# Reading a nanobody's interface with an HPF/RaiA protein

The starting design is a 113-residue nanobody modelled against an HPF/RaiA family ribosome-associated protein from Myxococcia.

Target sequence: MMMPVQMTFRHVPLKDETFTLIQDLSGQLGRTWRDITRCHVVVDREQRRRRRRGRYRVRVLMSVPGRRLVADRERDHVGGEEALRATVLDAFDAAARLLADDHDRRIAARGAGRRRQDEASPVRAVPIIPEQAPCAWP

Starting nanobody: QVQLQESGGGLVQPGGSLRLSCAASGTLVSLNTMGWYRQAPGKERELVASISSSGSVGYAESVEGRFTISRDNVKNTLYLQMNSLKPEDTAMYYCRDATKDSWGQGTQVTVSS

Modelled complex:
């Protein structure tokens, strides 16, 4: 029902503003595509060899029935927090496009196939997600 | 009126475990974004773990895989399970209700060989 999100911050401090932004965007995503069973967002600041500037990289890893989708976006970190915010927005825009494309492929496949009931209420397990390690991206 | 009361701090050896508790009144931990901050002497206060009303969680790199944030909505209590503790984890730990912008008074965690 509500899609909980795991967030991992590598070389970027965890900040309330970024946490809230990702929660809001993942909430919008989960309301639109109700078959997402797991979402993991990795926020990273990569230091490149011999460069004075690093890059922000945001990956949105999504599990849907039978498939995994990954949106991955990067920006130079020039502009600091604004660049980070923009990279998060880019990654979630890409995630929405991947989900829309995946949905369209499922609609086409169902027109040829047979599943007459979409599972909008799958395993409504209340996962207590262990945070001891990054939750498995299966 | 929001009150947050931390407990569970103490002295522990490296590699050990502690569980911090934050009992809340005047607010519901289930409806708000809650977080654990820590401040070591001479350092800025840092957010180490957050949990949203939907159960989404976020961790600072320094604690990922070792710390687990959780809550018990019946007891209206936020938890931080801290495993594989290191001397670098020594700090005053604070519970915060980020939605109400309310802070607890803190509980000391000391990891010392």
């Amino acid at each position: 029902m509500m899609m909980p999100v795991q967030m991992t911050f590598r070389h970027v401090p965890l900040k309330d503003e970024t946490f809230t932004l990702i929660q809001d965007l993942s909430g919008q995503l989960g309301r639109t595509w109700r078959d997402i069973t797991r979402c993991h967002v990795v926020v990273d600041r990569e230091q490149r060899r011999r460069r004075r500037r690093g890059r922000y990289r945001v990956r949105v890893l999504m599990s849907v029935p039978g498939r995994r989708l990954v949106a991955d976006r990067e920006r130079d970190h020039v502009g600091g927090e604004e660049a980070l915010r923009a990279t998060v927005l880019d990654a979630f825009d890409a995630a929405a496009r991947l989900l829309a494309d995946d949905h369209d492929r499922r609609i086409a496949a169902r027109g040829a196939g047979r599943r007459r009931q979409d599972e909008a209420s799958p395993v409504r397990a209340v996962p207590i997600i262990p945070e001891q390690a990054p939750c498995a991206w299966p | 009126q929001v009150q947050l009361q931390e407990s569970g701090g103490g002295l522990v050896q490296p590699g050990g475990s502690l569980r911090l508790s934050c009992a809340a009144s005047g607010t519901l931990v289930s409806l708000n974004t809650m977080g654990w901050y820590r401040q070591a002497p001479g350092k800025e206060r840092e957010l180490v773990a957050s949990i949203s009303s939907s159960g989404s969680v976020g961790y600072a790199e320094s604690v990922e895989g070792r710390f687990t944030i959780s809550r018990d909505n019946v007891k209206n209590t936020l938890y931080l399970q801290m495993n594989s503790l290191k001397p670098e984890d020594t700090a005053m730990y604070y519970c915060r209700d980020a939605t109400k912008d309310s802070w607890g008074q803190g509980t000391q965690v000391t990891v010392s060989s």

Residues are numbered sequentially along each chain, without an antibody numbering scheme. The nanobody's CDR2 runs beside the target's first strand, with V57 making backbone hydrogen bonds to target V5 and M7. On a neighbouring target helix, F19 rests against binder T33, S50 and S52, while Q23 hydrogen-bonds to binder S52 and S54. Target D16 forms a salt bridge with binder R96 and a hydrogen bond with binder Y37.

All structures, and all judgements of whether binding rises, falls or holds, are computed rather than measured. Each candidate carries replacements in the nanobody and is compared with the parent, the best design so far.

## 1. S56N

What is S56N likely to do to binding?

Result: Likely diminish it. In CDR2, asparagine keeps serine's packing and backbone-directed hydrogen bond at target V5, and also packs against and hydrogen-bonds to target Q23. Binder E61 trades its bond to the backbone of target H11 for a salt bridge with target R10. These contacts do not explain the decline. S56 stays.

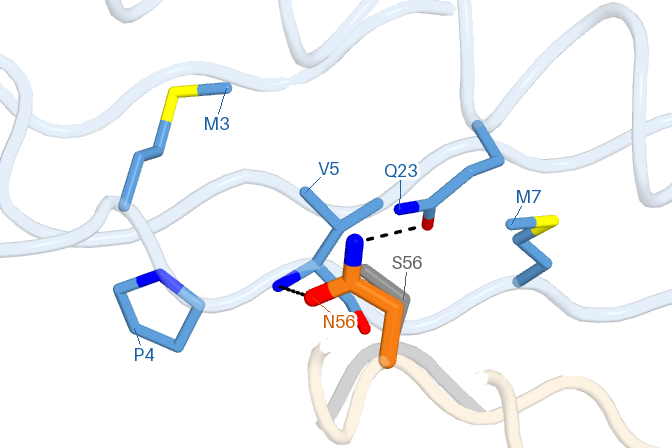
S56N near target V5 and Q23, with the old side chain gray, the new one orange and target residues blue. Each close-up shows one of several predicted models, with close polar atoms joined by dashes; some don't hold up in repeat predictions, and the text doesn't count them.

## 2. S52N

Should I expect S52N to boost binding?

Result: No, expect a decline. At this CDR2 position, asparagine still touches target F19 and hydrogen-bonds to target Q23, but no longer packs against Q23. Binder T33, Y37 and L47 lose contacts with target F19, D16 and K15, respectively. The larger side chain may disturb the fit against the helix, and S52 stays.

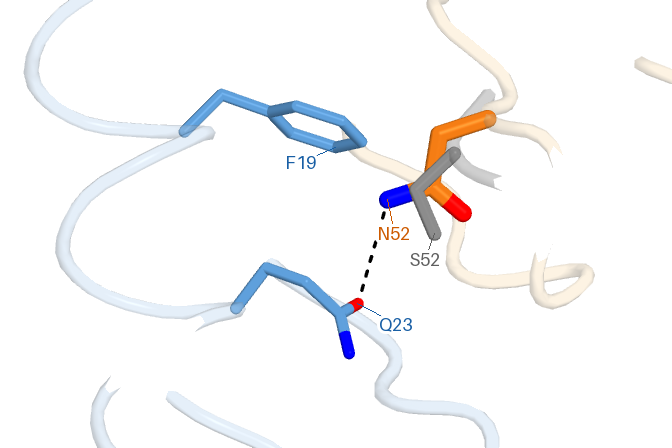
S52N beside target F19 and Q23.

## 3. S50N and S56N

Before I order S50N with S56N, is the pair predicted to hurt binding?

Result: Yes, predicted binding suffers. In CDR2, N50 packs against target F19 as serine does, and N56 again adds a hydrogen bond to target Q23. Binder Y37, L47 and S52 give up contacts with target D16, K15 and Q23. Since S56N is unfavorable alone, the role of S50N is unclear. Neither is kept.

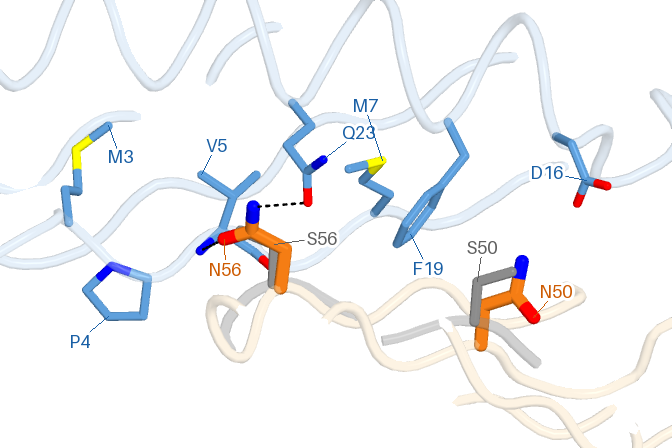
S50N and S56N with target V5, D16, F19 and Q23.

## 4. S52I and G58H

Do S52I and G58H weaken predicted binding?

Result: Yes, severely. The candidate has no reliable modelled pose. In the parent's CDR2, S52 hydrogen-bonds to target Q23, which isoleucine's side chain cannot do, and G58 only grazes target M7, L14 and F19. Added bulk at either site could crowd the interface, but the effects cannot be separated. The parent stands.

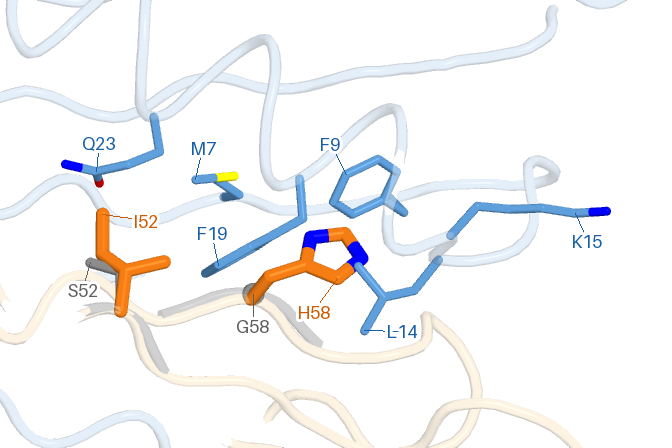
S52I and G58H laid onto the parent's pose, near target M7, L14, F19 and Q23.

## 5. Y59W

What is Y59W likely to do to binding?

Result: Likely reduce it. The CDR2 tyrosine has little contact with the target. Tryptophan packs against target Q6 and T8, hydrogen-bonds to T8, and pairs its backbone with target M7 and F9. However, binder Y37, L47 and S52 lose contacts with target D16, K15 and Q23. Gains along the strand may come at the expense of the fit around the helix. Y59 stays.

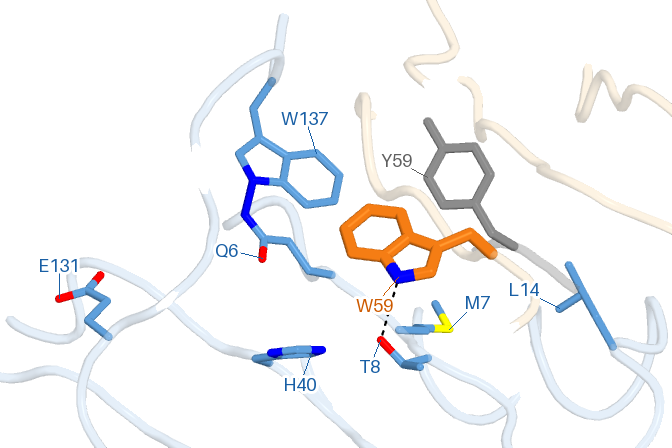
Y59W near target Q6, M7, T8 and L14.

## 6. S56N and Y59F

Should I expect S56N with Y59F to improve binding?

Result: No, expect it to fall. N56 keeps serine's contacts with target V5, and F59, which lacks tyrosine's hydroxyl, gains backbone hydrogen bonds to target M7 and F9. The pose shifts, and binder S52 and S54 stop packing against target Q23 and M2. Closer strand pairing again brings no net gain, though Y59F is not tested alone. Neither is kept.

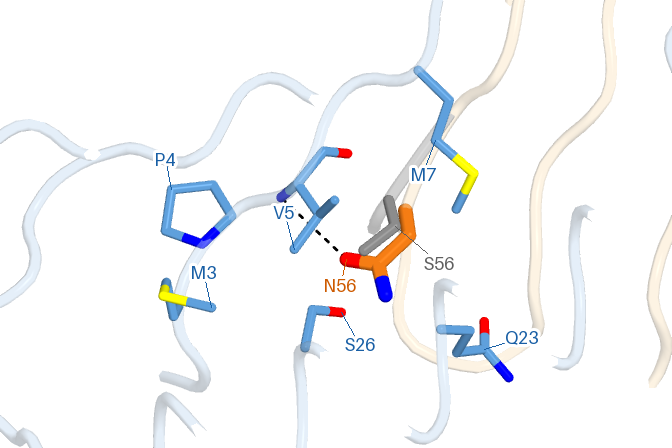
S56N, from the candidate that also carries Y59F, near target V5, M7 and Q23.

## 7. S52M and S56R

Before I order S52M with S56R, does the model say they hurt binding?

Result: Yes, predicted binding suffers badly. No dependable pose emerges. The parent's small CDR2 serines hydrogen-bond to target Q23 and the backbone of target V5. Methionine and arginine are much longer and may not fit, though either could be responsible. Both serines stay.

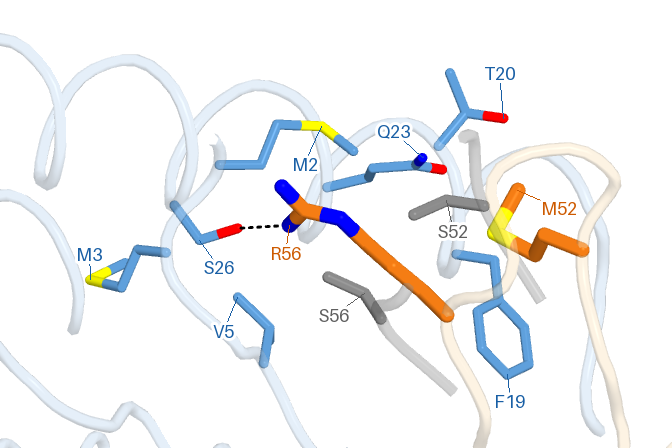
S52M and S56R with target V5, F19 and Q23.

## 8. R96K

Does R96K weaken predicted binding?

Result: No, it looks essentially unaffected. Lysine preserves this CDR3 position's salt bridge with target D16, while binder E61 loses its hydrogen bond to the backbone of target H11. Either long, positive side chain appears to suit the aspartate. With no clear gain, R96 stays.

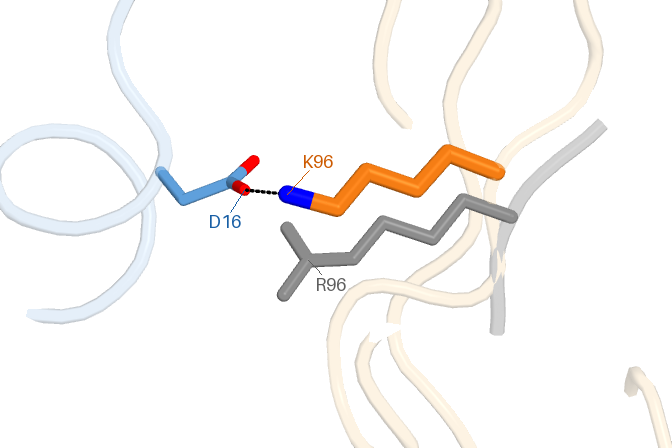
R96K beside target D16.

## 9. S54A

What is S54A likely to do to binding?

Result: Likely enhance it. Alanine keeps this CDR2 position's packing against target M2 but gives up the hydrogen bond to target Q23. Binder S56 gains contact with target P4, while binder E61 loses its backbone bond to target F9. A small nonpolar group may suit the neighbouring methionine, and Q23 still has binder S52 as a partner. This candidate becomes the parent.

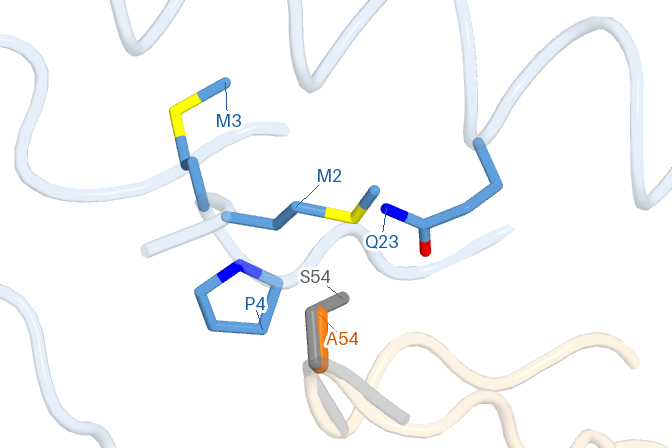
S54A near target M2, P4 and Q23.

## 10. A98T

Should I expect A98T to boost binding?

Result: Yes, a boost is likely. In CDR3, alanine scarcely reaches target D16, whereas threonine packs against it. The modestly larger side chain plausibly fills space beside the aspartate that binder Y37 and R96 already hold. T98 joins A54 in the new parent.

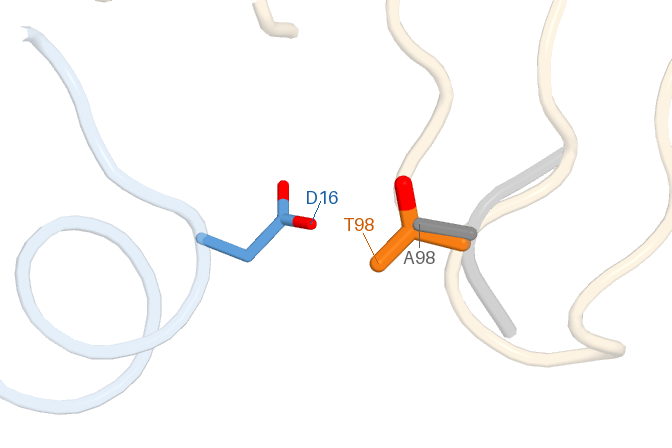
A98T beside target D16.

## 11. V57T

Before V57T goes on the order sheet, is it predicted to hurt binding?

Result: No, the prediction is essentially neutral. Threonine has nearly the shape of valine, and the CDR2 backbone still hydrogen-bonds to target V5 and M7. Those bonds use main-chain atoms, which may be why a new hydroxyl matters little. V57 stays.

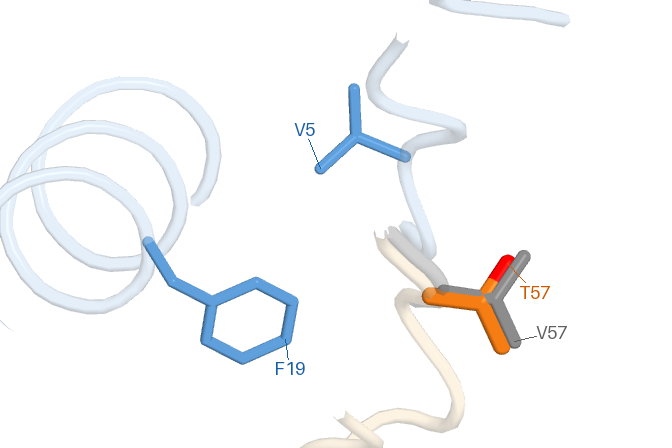
V57T with target V5 and F19.

## 12. S50R and S52D

Do S50R and S52D weaken predicted binding?

Result: Yes, greatly. The candidate cannot be placed on the target with confidence. Both of the parent's serines lie against target F19, and S52 also bonds to target Q23. Burying larger, charged groups against an aromatic ring is probably costly, although neither replacement is isolated. The parent is unchanged.

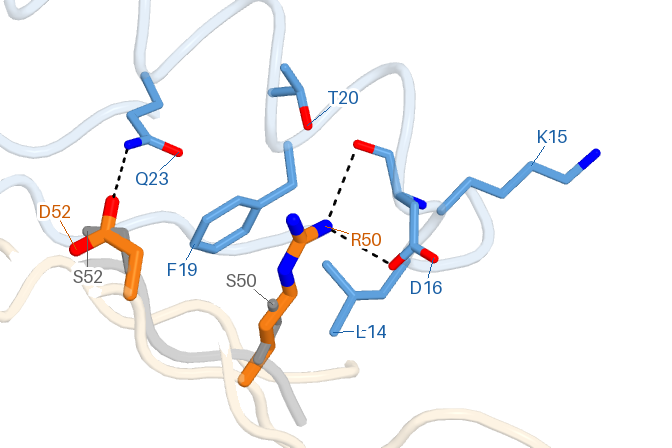
S50R and S52D near target D16, F19 and Q23.

## 13. I51T

What is I51T likely to do to binding?

Result: Likely very little. Isoleucine and threonine alike only brush target F19. This CDR2 side chain seems peripheral enough to tolerate a smaller, more polar residue. I51 stays in the parent.

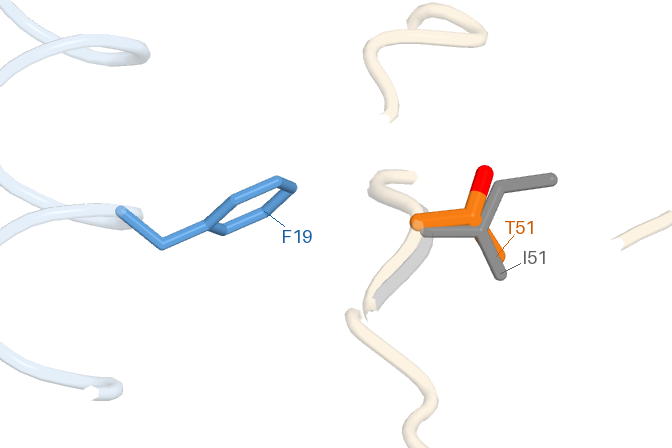
I51T near target F19.

## 14. S50A and I51L

Should I expect S50A with I51L to strengthen binding?

Result: Yes, an improvement is likely. A50 packs against target F19 as serine does, and L51 remains as marginal to that ring as isoleucine. Removing a hydroxyl beside a nonpolar surface could help, but the contacts are unchanged and neither replacement can be credited alone. Both enter the new parent.

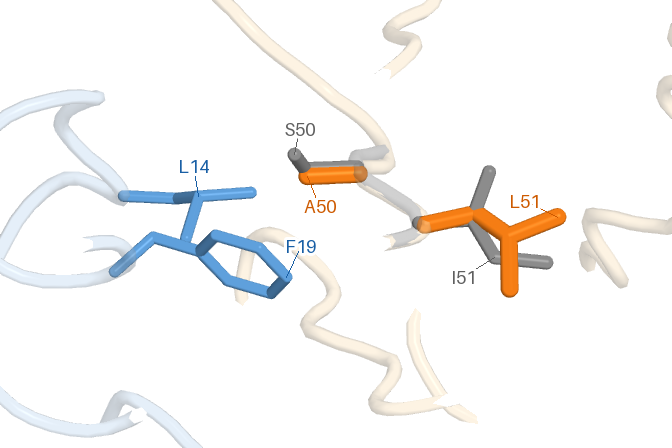
S50A and I51L near target L14 and F19.

## 15. L51R and G58D

Before I order L51R with G58D, are they predicted to hurt binding?

Result: Yes, predicted binding drops steeply. The model finds no trustworthy pose. In the parent, L51 lightly touches target F19, and G58 skims target M7, L14 and F19. Charge and bulk may be unwelcome near this hydrophobic patch, or may distort CDR2 itself. The individual effects are unknown, and neither replacement is kept.

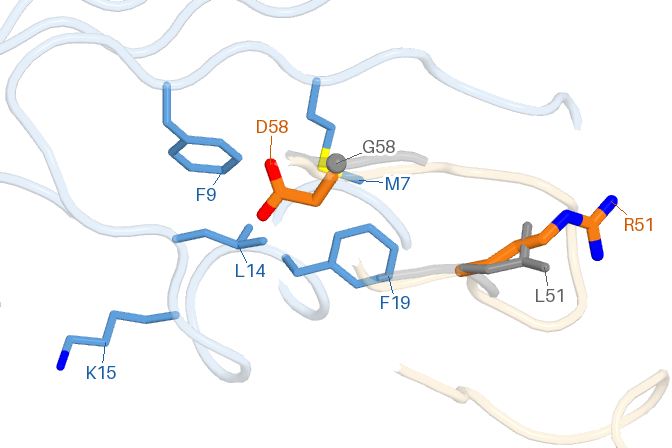
L51R and G58D laid onto the parent's pose, near target M7, F9, L14 and F19.

## 16. Y59W and R96T

Do Y59W and R96T weaken predicted binding?

Result: Yes, by a wide margin. W59 gains backbone bonds to target M7 and F9, but T96 has no stable target contact to replace arginine's salt bridge with target D16. Binder Y37 and L47 also lose D16, and L47 loses target K15. Y59W alone causes a smaller decline in an earlier parent, so the missing bridge plausibly adds to the cost. The parent stands.

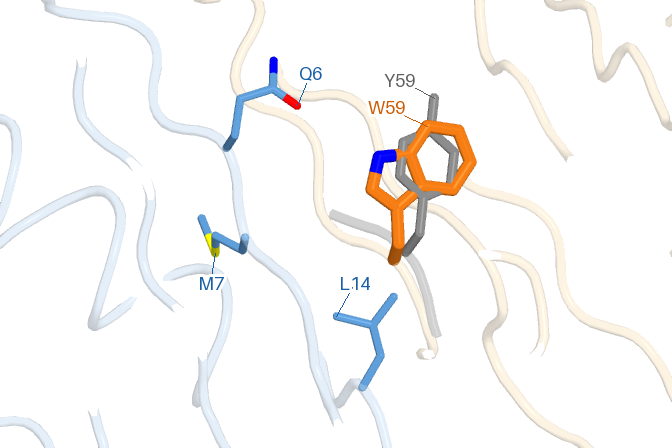
Y59W near target Q6, M7 and L14, with the parent laid onto the pose of the candidate that also carries R96T.

## 17. R96F

What is R96F likely to do to binding?

Result: Likely diminish it sharply. Uncharged phenylalanine cannot form the salt bridge with target D16 and finds no lasting contact. Binder Y37 and L47 lose D16 too, and binder S52 stops packing against target Q23. New backbone bonds from binder Y59 and E61 to the target strand do not compensate. Given the neutral R96K result, positive charge appears to be what matters here. R96 stays.

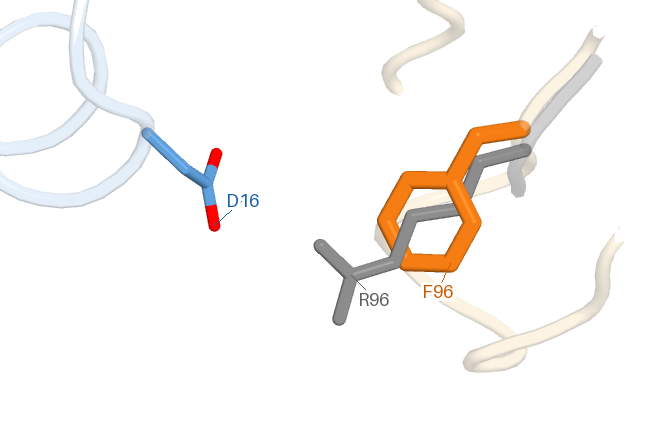
R96F beside target D16.

## The resulting design

The best design carries S50A, I51L, S54A and A98T. Its modelled interface is confident, and it is predicted to bind far better than the starting nanobody.

Final nanobody: QVQLQESGGGLVQPGGSLRLSCAASGTLVSLNTMGWYRQAPGKERELVAALSSAGSVGYAESVEGRFTISRDNVKNTLYLQMNSLKPEDTAMYYCRDTTKDSWGQGTQVTVSS

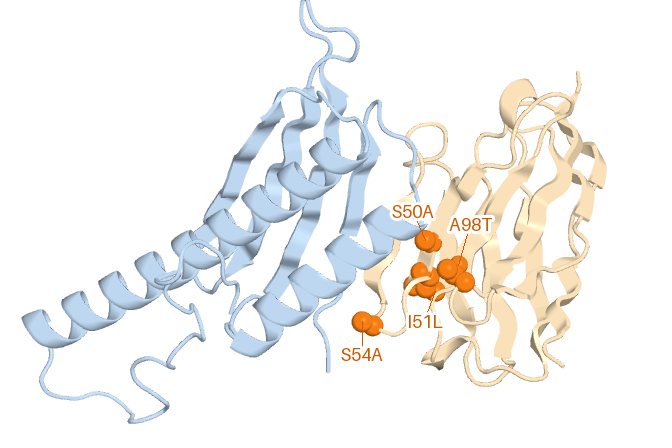
The whole final complex, with the target pale blue, the binder pale orange and side chains that differ from the start as orange spheres.

## What does this target want from a binder?

At target D16, the predictions favor arginine or lysine at binder position 96, with Y37 hydrogen-bonding and T98 packing alongside. Against target F19 and Q23, they favor small side chains: serine at 52, and alanine at 50, which is tested only together with L51. Alanine is preferred to serine at 54, beside target M2, and serine to asparagine at 56. Position 57 pairs its backbone with target V5 and M7 and accepts valine or threonine. Framework L47 and E61 extend the interface to the target's loop residues L14, K15 and H11.

The predictions argue against removing the positive charge at 96, enlarging S52, or chasing extra strand contacts with tryptophan at 59. They also warn against bulky or charged pairs of replacements among positions 50, 51, 52, 56 and 58, all of which leave the pose uncertain when tried. Extra hydrogen bonds do not reliably improve predicted binding here, and a close fit around the target's helix seems to matter more.